Q: What is the target?

A: The sigma subunit of a eukaryotic AP complex, an adaptor in vesicle traffic.

Q: Here is its sequence: MIHFILLQNRVGKTRLAKFYIPVDDAGQAQIKRQVHVIVNTRDTRATNFVSYESIKLVYRRYAGLFFILGIDQEDNDLMYVELIHLLVEVLDMFFKDVCELDLIFNFHKVFMIIDEMIMGGEIQEVSRPVILNRLQELEISSK

And the starting minibinder: PKTIEEQMREIEARLDAMDIEEVRAALIEANDINLLIHEPKSPQGRRLWALARRLSDKLERLEREQ

The predicted pose of the binder on its target:
């Protein structure tokens, strides 16, 4: 199960956060601070996953951002590394070289993309053509 | 201190008259407000997302006009 997804910049400012488990405001703030320290201090040669309290973090650096998932200890790390790669690819296709400003100025669209891939903390869709087609349909129906 | 609802109302009131820099600043504010909302499907969350969509559409239009 995915506990949360965070998109943070290099200085620790969170640009997107979604929690799939109940966490109060103080807990969310603590997670955002602690996760930033952990992923930003790791050697670039280290693996893209690390233990954090009772869970694991799986993350990727891309376009000046950290894409971070908090997952159960028993989950397959590789599956969630591939999920982050897919999210980055979809964002790049949708925004054409995604950057931090795209996340700020279009955060509602970024959430729509995440919601096509993840439902209730579980992976729902992993096909790029299916995701993009569903996003096109949602854009048309919401206009 | 201003509530989330007051912040959204102030943005909504100014939206039609905003220039490109004001729209960018408003989107930064909306992004920050979104991080404070626990329930995106709540009425408050839906109102914020609708406002963000309006701001984003206006930004896209203003960028084309430059």
């Amino acid at each position: 199960m995915i506990h949360f997804i965070l998109l943070q910049n290099r200085v620790g400012k969170t640009r997107l956060a979604k929690f799939y488990i109940p966490v109060d405001d103080a807990g969310q703030a603590q997670i955002k601070r602690q996760v930033h320290v952990i992923v930003n201090t790791r050697d670039t040669r280290a693996t893209n996953f690390v233990s954090y309290e009772s869970i694991k973090l799986v993350y990727r650096r891309y376009a000046g951002l950290f894409f971070i998932l908090g997952i159960d200890q028993e989950d397959n790390d590789l599956m969630y590394v591939e999920l982050i790669h897919l999210l980055v690819e979809v964002l790049d296709m949708f925004f054409k070289d995604v950057c931090e400003l795209d996340l700020i100025f279009n955060f509602h669209k970024v959430f729509m993309i995440i919601d096509e891939m993840i439902m209730g903390g579980e992976i729902q869709e992993v096909s790029r053509p299916v995701i993009l087609n569903r996003l096109q349909e949602l854009e048309i129906s919401s206009k | 201190p201003k509530t989330i609802e007051e912040q959204m109302r102030e943005i909504e009131a100014r939206l039609d008259a905003m220039d490109i820099e004001e729209v960018r600043a408003a989107l930064i504010e909306a992004n920050d407000i979104n991080l404070l909302i626990h329930e995106p499907k709540s009425p408050q969350g839906r109102r914020l997302w609708a406002l963000a969509r309006r701001l984003s559409d206006k930004l896209e239009r203003l960028e084309r006009e430059q």

Where is the site?

A: It spans the target's helical residues I104 to F111, a strand around R15, and nearby D25. The binder meets it with helices 2 and 3 and the loop between. All structures and binding outcomes here are computed, not measured. Each mutant is compared with the reference, the best design so far.

Q: What do I28F in helix 2 and R53I in helix 3 do?

A: The mutant scores above the start and becomes the reference. I28 touches only the target's I104, while the larger F28 also reaches L101 and F105, plausibly covering more hydrophobic surface. I53 still lies against target H108 but loses arginine's hydrogen bond to S142. Neither mutation is tested alone.

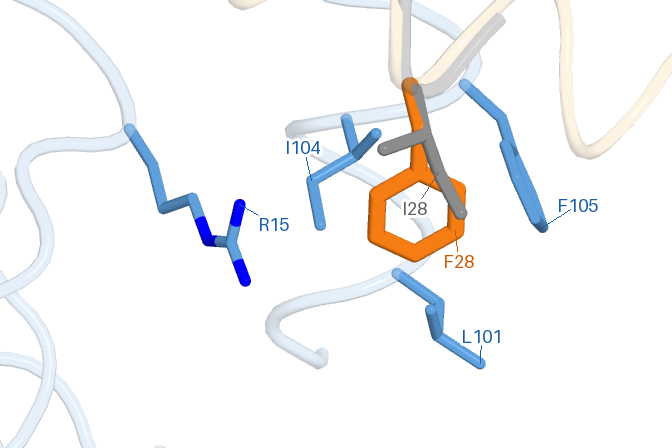
I28F beside target L101, I104 and F105, with the old side chain gray, the new orange and the target blue. These views use one predicted model apiece and draw its polar contacts as dashes; the text follows the consensus of the predictions, so the two can differ.

Q: And L27V in helix 2 with R64M in helix 3?

A: This is a far poorer predicted binder, with no reliable placement. L27 rests on target F105, which valine may be too short to reach. Removing R64's positive charge near target K143 looks harmless, but the effects can't be separated.

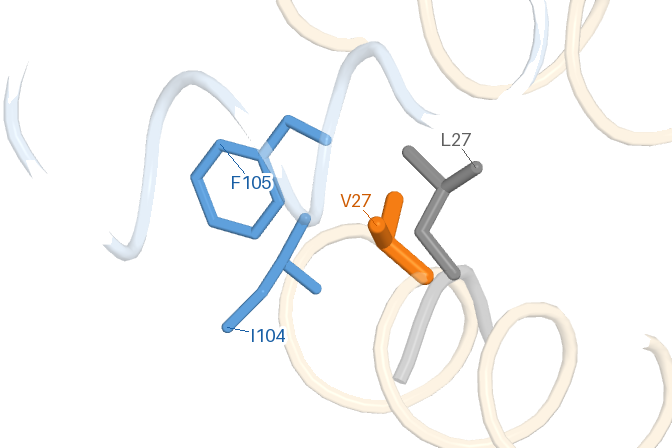
L27V near target I104 and F105.

Q: What about N31Y, in helix 2?

A: It scores far below the reference. N31 hydrogen-bonds to the target's R15 backbone while nestling against I104 and F107. The mutant's position is uncertain, but tyrosine is probably too bulky for this polar anchor point.

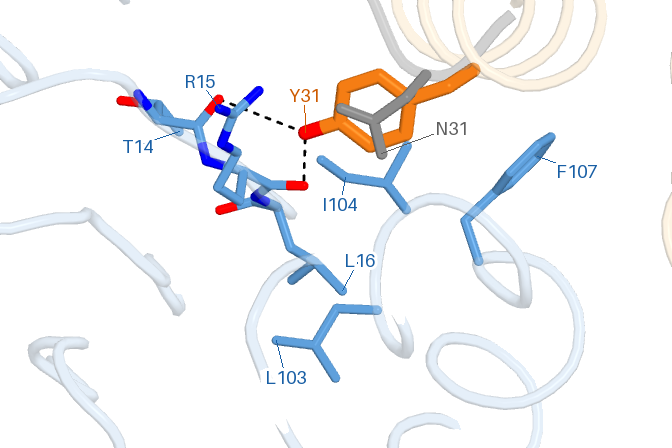
N31Y among target R15, I104 and F107.

Q: How does W49L, in helix 3, fare?

A: It is expected to be a stronger binder and is carried forward. Tryptophan touches target H108, F111 and M112, leucine only H108. The contacts don't explain the gain, though a smaller side chain may let the helix settle better.

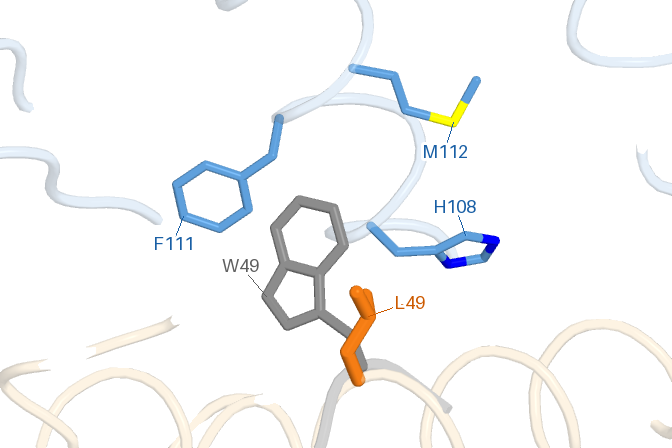
W49L beside target H108, F111 and M112.

Q: What about H38R in the loop with A52G in helix 3?

A: The pair scores below the reference. Histidine's packing and hydrogen bond with target D25 give way to a salt bridge, while glycine only grazes the F107 that alanine rests on. The new charge pair apparently doesn't offset what is lost.

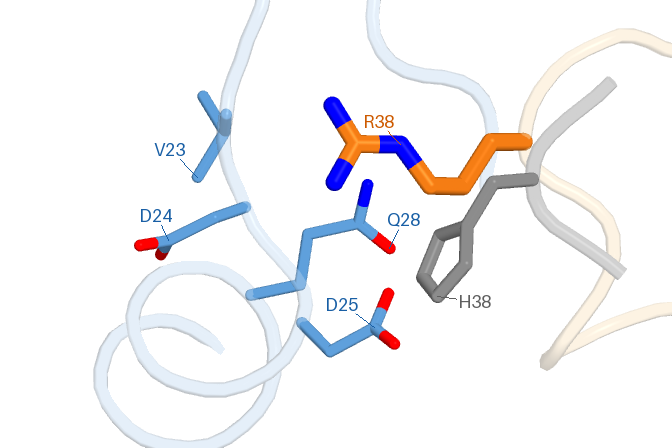
H38R near target D25 and Q28.

Q: And L59G, in helix 3?

A: A much weaker binder is expected. Leucine leans on target F105, whereas glycine makes no lasting contact. That probably exposes the ring and may also loosen the helix.

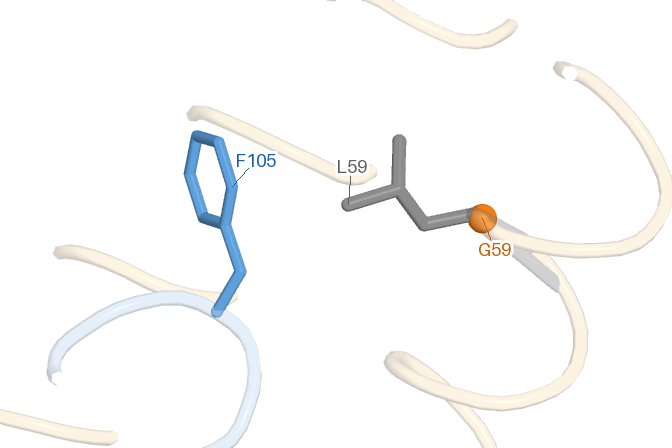
L59G beside target F105.

Q: What happens with L27Y and S56Q?

A: The mutant scores far below the reference and cannot be placed reliably. L27 touches target F105, and S56, in helix 3, hydrogen-bonds to that residue's backbone and to N106. Either larger replacement could crowd this spot.

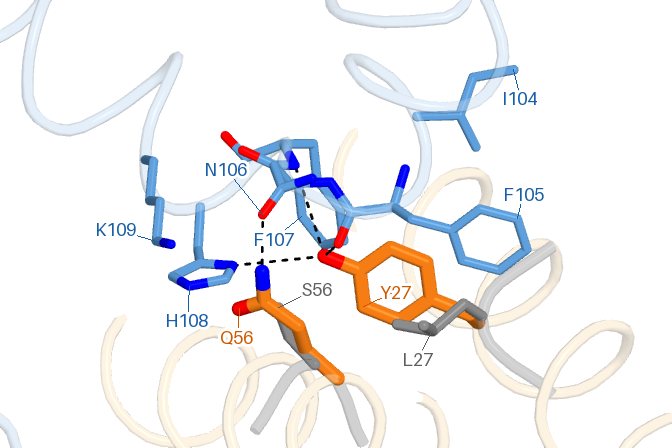
L27Y and S56Q around target F105 and N106.

Q: And A30P with L35F, both in helix 2?

A: They give a far poorer predicted binder, its docking uncertain. A30 sits against target F107, and L35 against T14 and L16. Proline may disrupt the helix, or phenylalanine may overfill the space beside the strand.

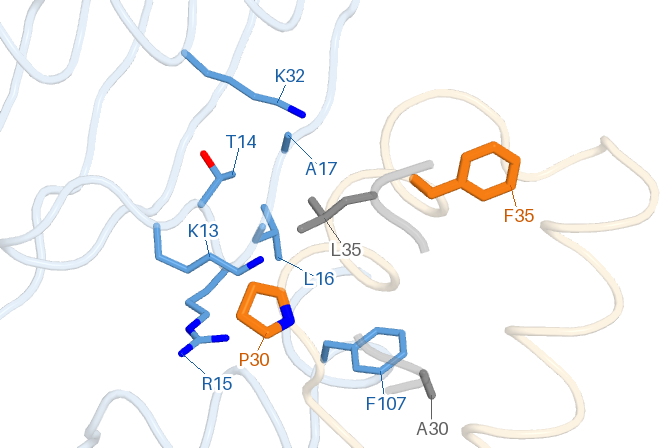
L35F and A30P, overlaid on the reference pose, near target T14, L16 and F107.

Q: What of N34D in helix 2 with L49I?

A: The score falls far below the reference's, and no dependable pose emerges. N34 contacts target F107, and L49 contacts H108. A charge beside the aromatic ring could be costly, as could isoleucine's branching close to the backbone.

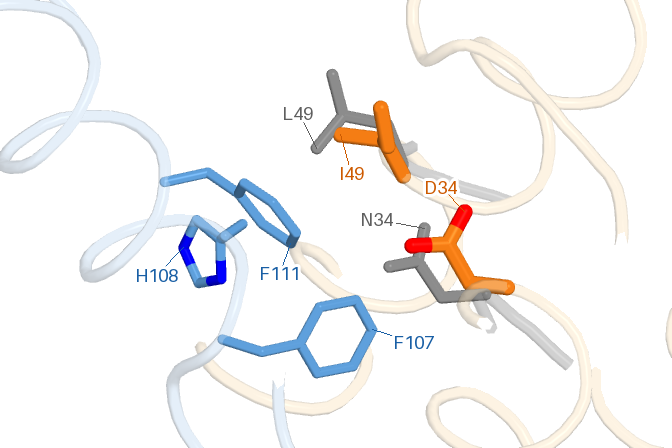
N34D and L49I, overlaid on the reference pose, near target F107, H108 and F111.

Q: How about D32R in helix 2 with E60A in helix 3?

A: This mutant is expected to be a far weaker binder, with no settled pose. The binder's D32 forms a salt bridge with target K13, while E60 only brushes K109. Reversing the charge beside K13 is the likelier cause, though it isn't isolated.

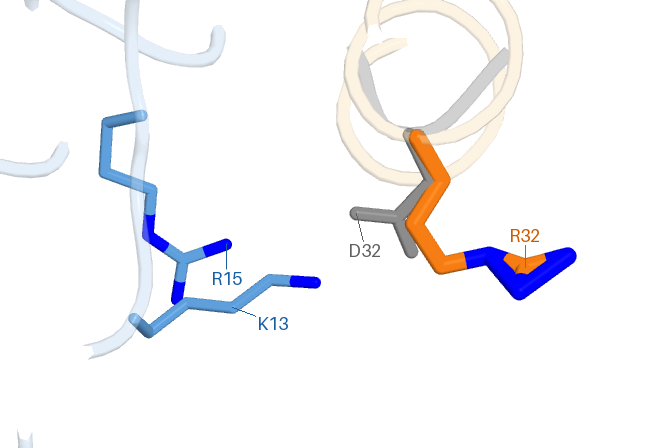
D32R, overlaid on the reference pose, near target K13 and R15.

Q: And R24I, N31S, L35A and H38Y, along helix 2 and the loop?

A: Together they score far below the reference. The binder's I24 still touches target F105, but S31 loses the hydrogen bond to R15's backbone, A35 lets go of L16, and Y38 shifts from D25 to the target's Q28. Gains elsewhere, including a salt bridge to R15, seemingly don't compensate.

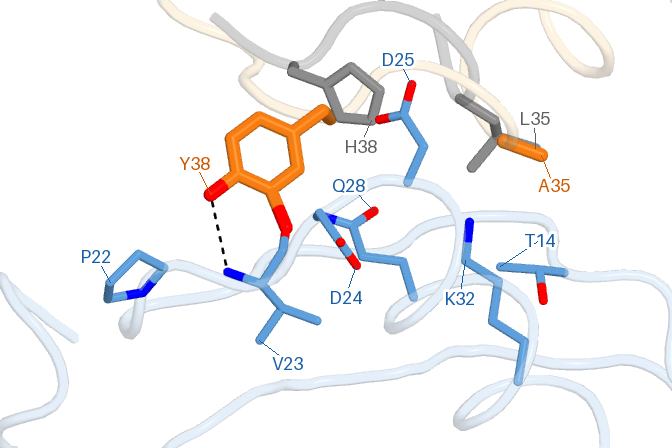
H38Y and L35A near target T14, D25 and Q28.

Q: What about R24K, N31D, N34S and H38K?

A: The result is a much poorer predicted binder that lacks a credible pose. The original residues touch target F105, R15, F107 and D25, respectively. Aspartate cannot donate a hydrogen bond as N31 can, which may matter, but any of these mutations could contribute.

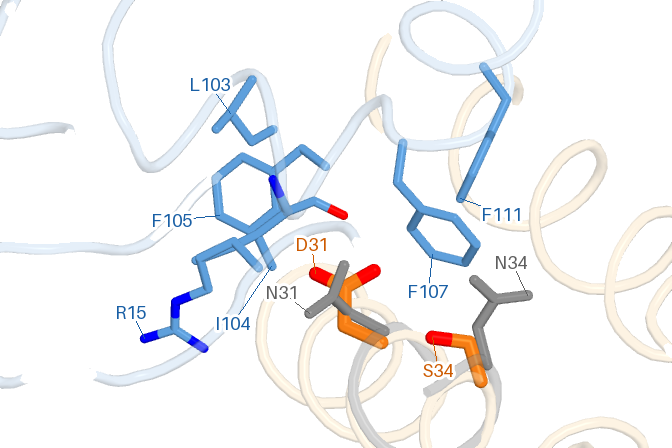
N31D and N34S, overlaid on the reference pose, near target R15, I104 and F107.

Q: And E6Q, in helix 1?

A: It scores about level with the reference, which stays. Neither side chain makes lasting contact with the target, so this charge probably matters little.

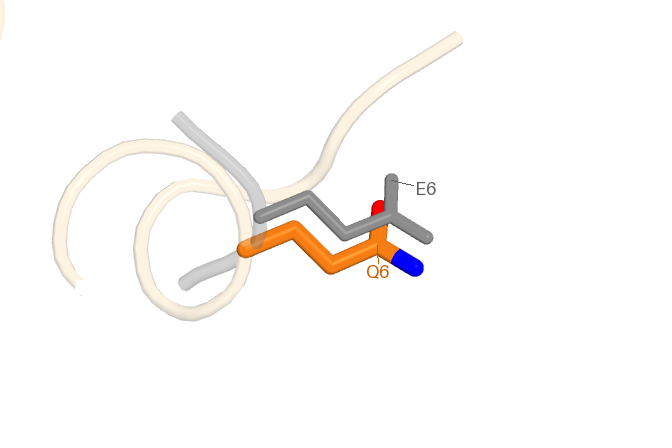
E6Q, with no target residue close enough to draw.

Q: What do N34Q, L35V, K41D and I53R do?

A: They make a better predicted binder, the new reference. The longer Q34 hydrogen-bonds to the target's R15 and A17 backbone and touches F111 as well as F107. V35 keeps target T14, trading L16 for R15 and K32. In the loop, where K41 has no steady partner, D41 forms a salt bridge with target K18, despite the like-charged D115 nearby. The restored R53 regains its hydrogen bond to S142. The added polar pairing may help, but no single mutation can be credited.

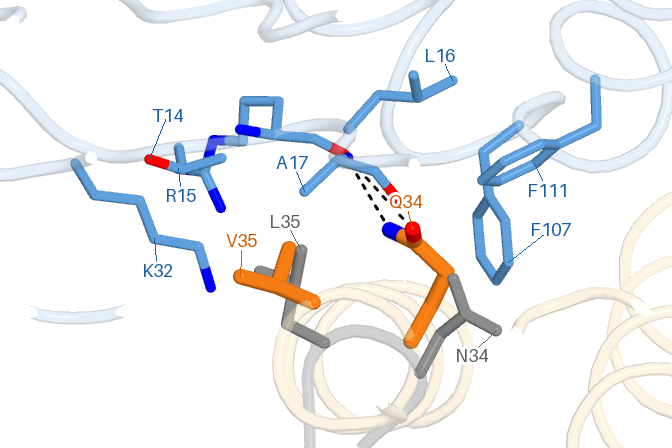
L35V and N34Q near target R15, A17, F107 and F111.

Q: And P40A in the loop with A52G?

A: This mutant scores above the reference and replaces it. Alanine keeps proline's contact with target K18 but loses F111, and G52 again only grazes F107 and H108. Hydrogen bonds from Q34 and H38 to the target's R15 and V23 backbone also disappear, so contacts don't account for the gain. Evidently G52 is tolerated here, which suggests that H38R was the earlier problem, although the background differs.

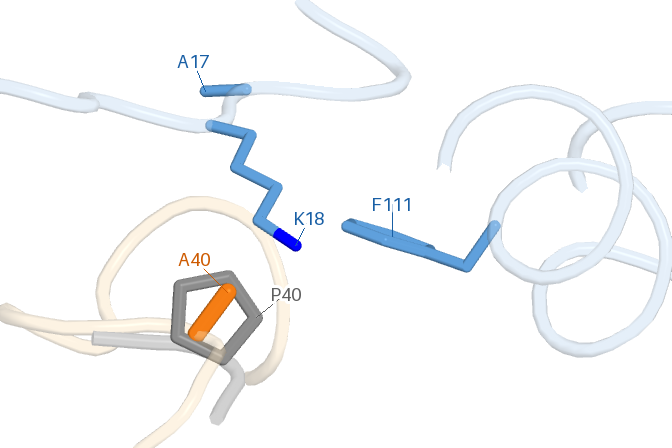
P40A beside target K18 and F111.

Q: What about Q34F, H38D, L49I and G52D?

A: A far weaker binder is expected, with no trustworthy placement. Phenylalanine cannot make Q34's hydrogen bond to target A17, and D38 would face the target's acidic D24 and D25. Isoleucine alters a leucine that now touches F107, H108 and F111, and D52 would bring charge beside F107. Any of these could hurt.

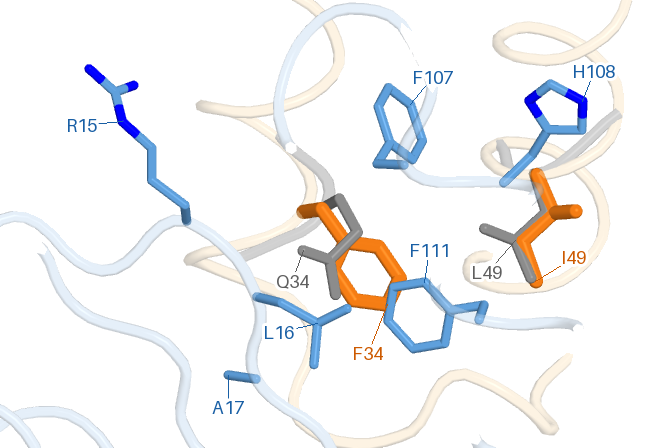
Q34F and L49I, overlaid on the reference pose, near target A17, F107 and F111.

Q: And S56D with L59V?

A: The mutant scores below the reference. D56 gains salt bridges to target K109 and K143 but gives up serine's hydrogen bonds to the F105 backbone and N106. V59 loses hold of F105, as glycine does. The charge pairs apparently cannot replace that close fit.

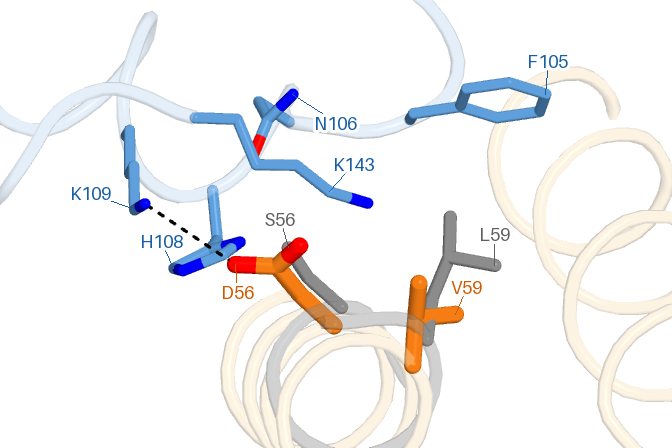
S56D and L59V near target F105, N106, K109 and K143.

Q: Which design is best overall?

A: The one carrying I28F, N34Q, L35V, P40A, K41D, W49L and A52G. It is a far better predicted binder than the start, with a confidently modelled interface.

Its sequence is: PKTIEEQMREIEARLDAMDIEEVRAALFEANDIQVLIHEADSPQGRRLLALGRRLSDKLERLEREQ

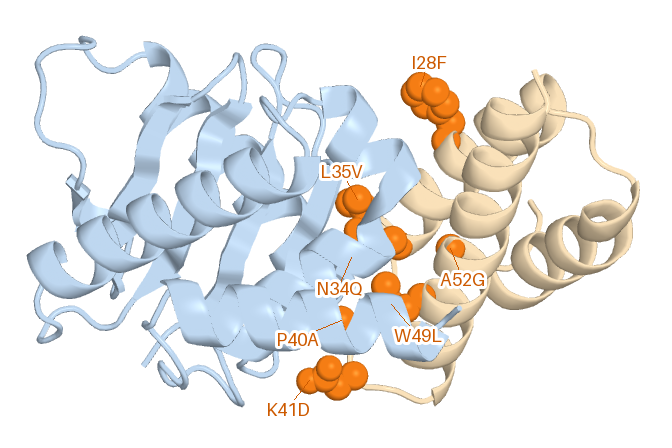
The final complex, target pale blue and binder pale orange, with side chains that differ from the start as orange spheres.

Q: What does this target want from a binder?

A: The predictions favor hydrophobic cover around the target's I104 and F105, from binder L27, F28 and L59, with small A30 beside F107 and leucine rather than tryptophan at 49. They favor neutral hydrogen-bonding side chains that reach the target's backbone: N31 to R15, Q34 to A17 and S56 to F105. The best design also sets acidic D32 and D41 against the target's basic K13, R15 and K18, and keeps H38 beside D25.

The clearest things to avoid are tyrosine at binder position 31 and glycine at 59. Less certainly, since they appear only in combinations, the predictions disfavor replacing L27, H38 or S56, reversing the charge at 32, isoleucine at 49, and proline within helix 2.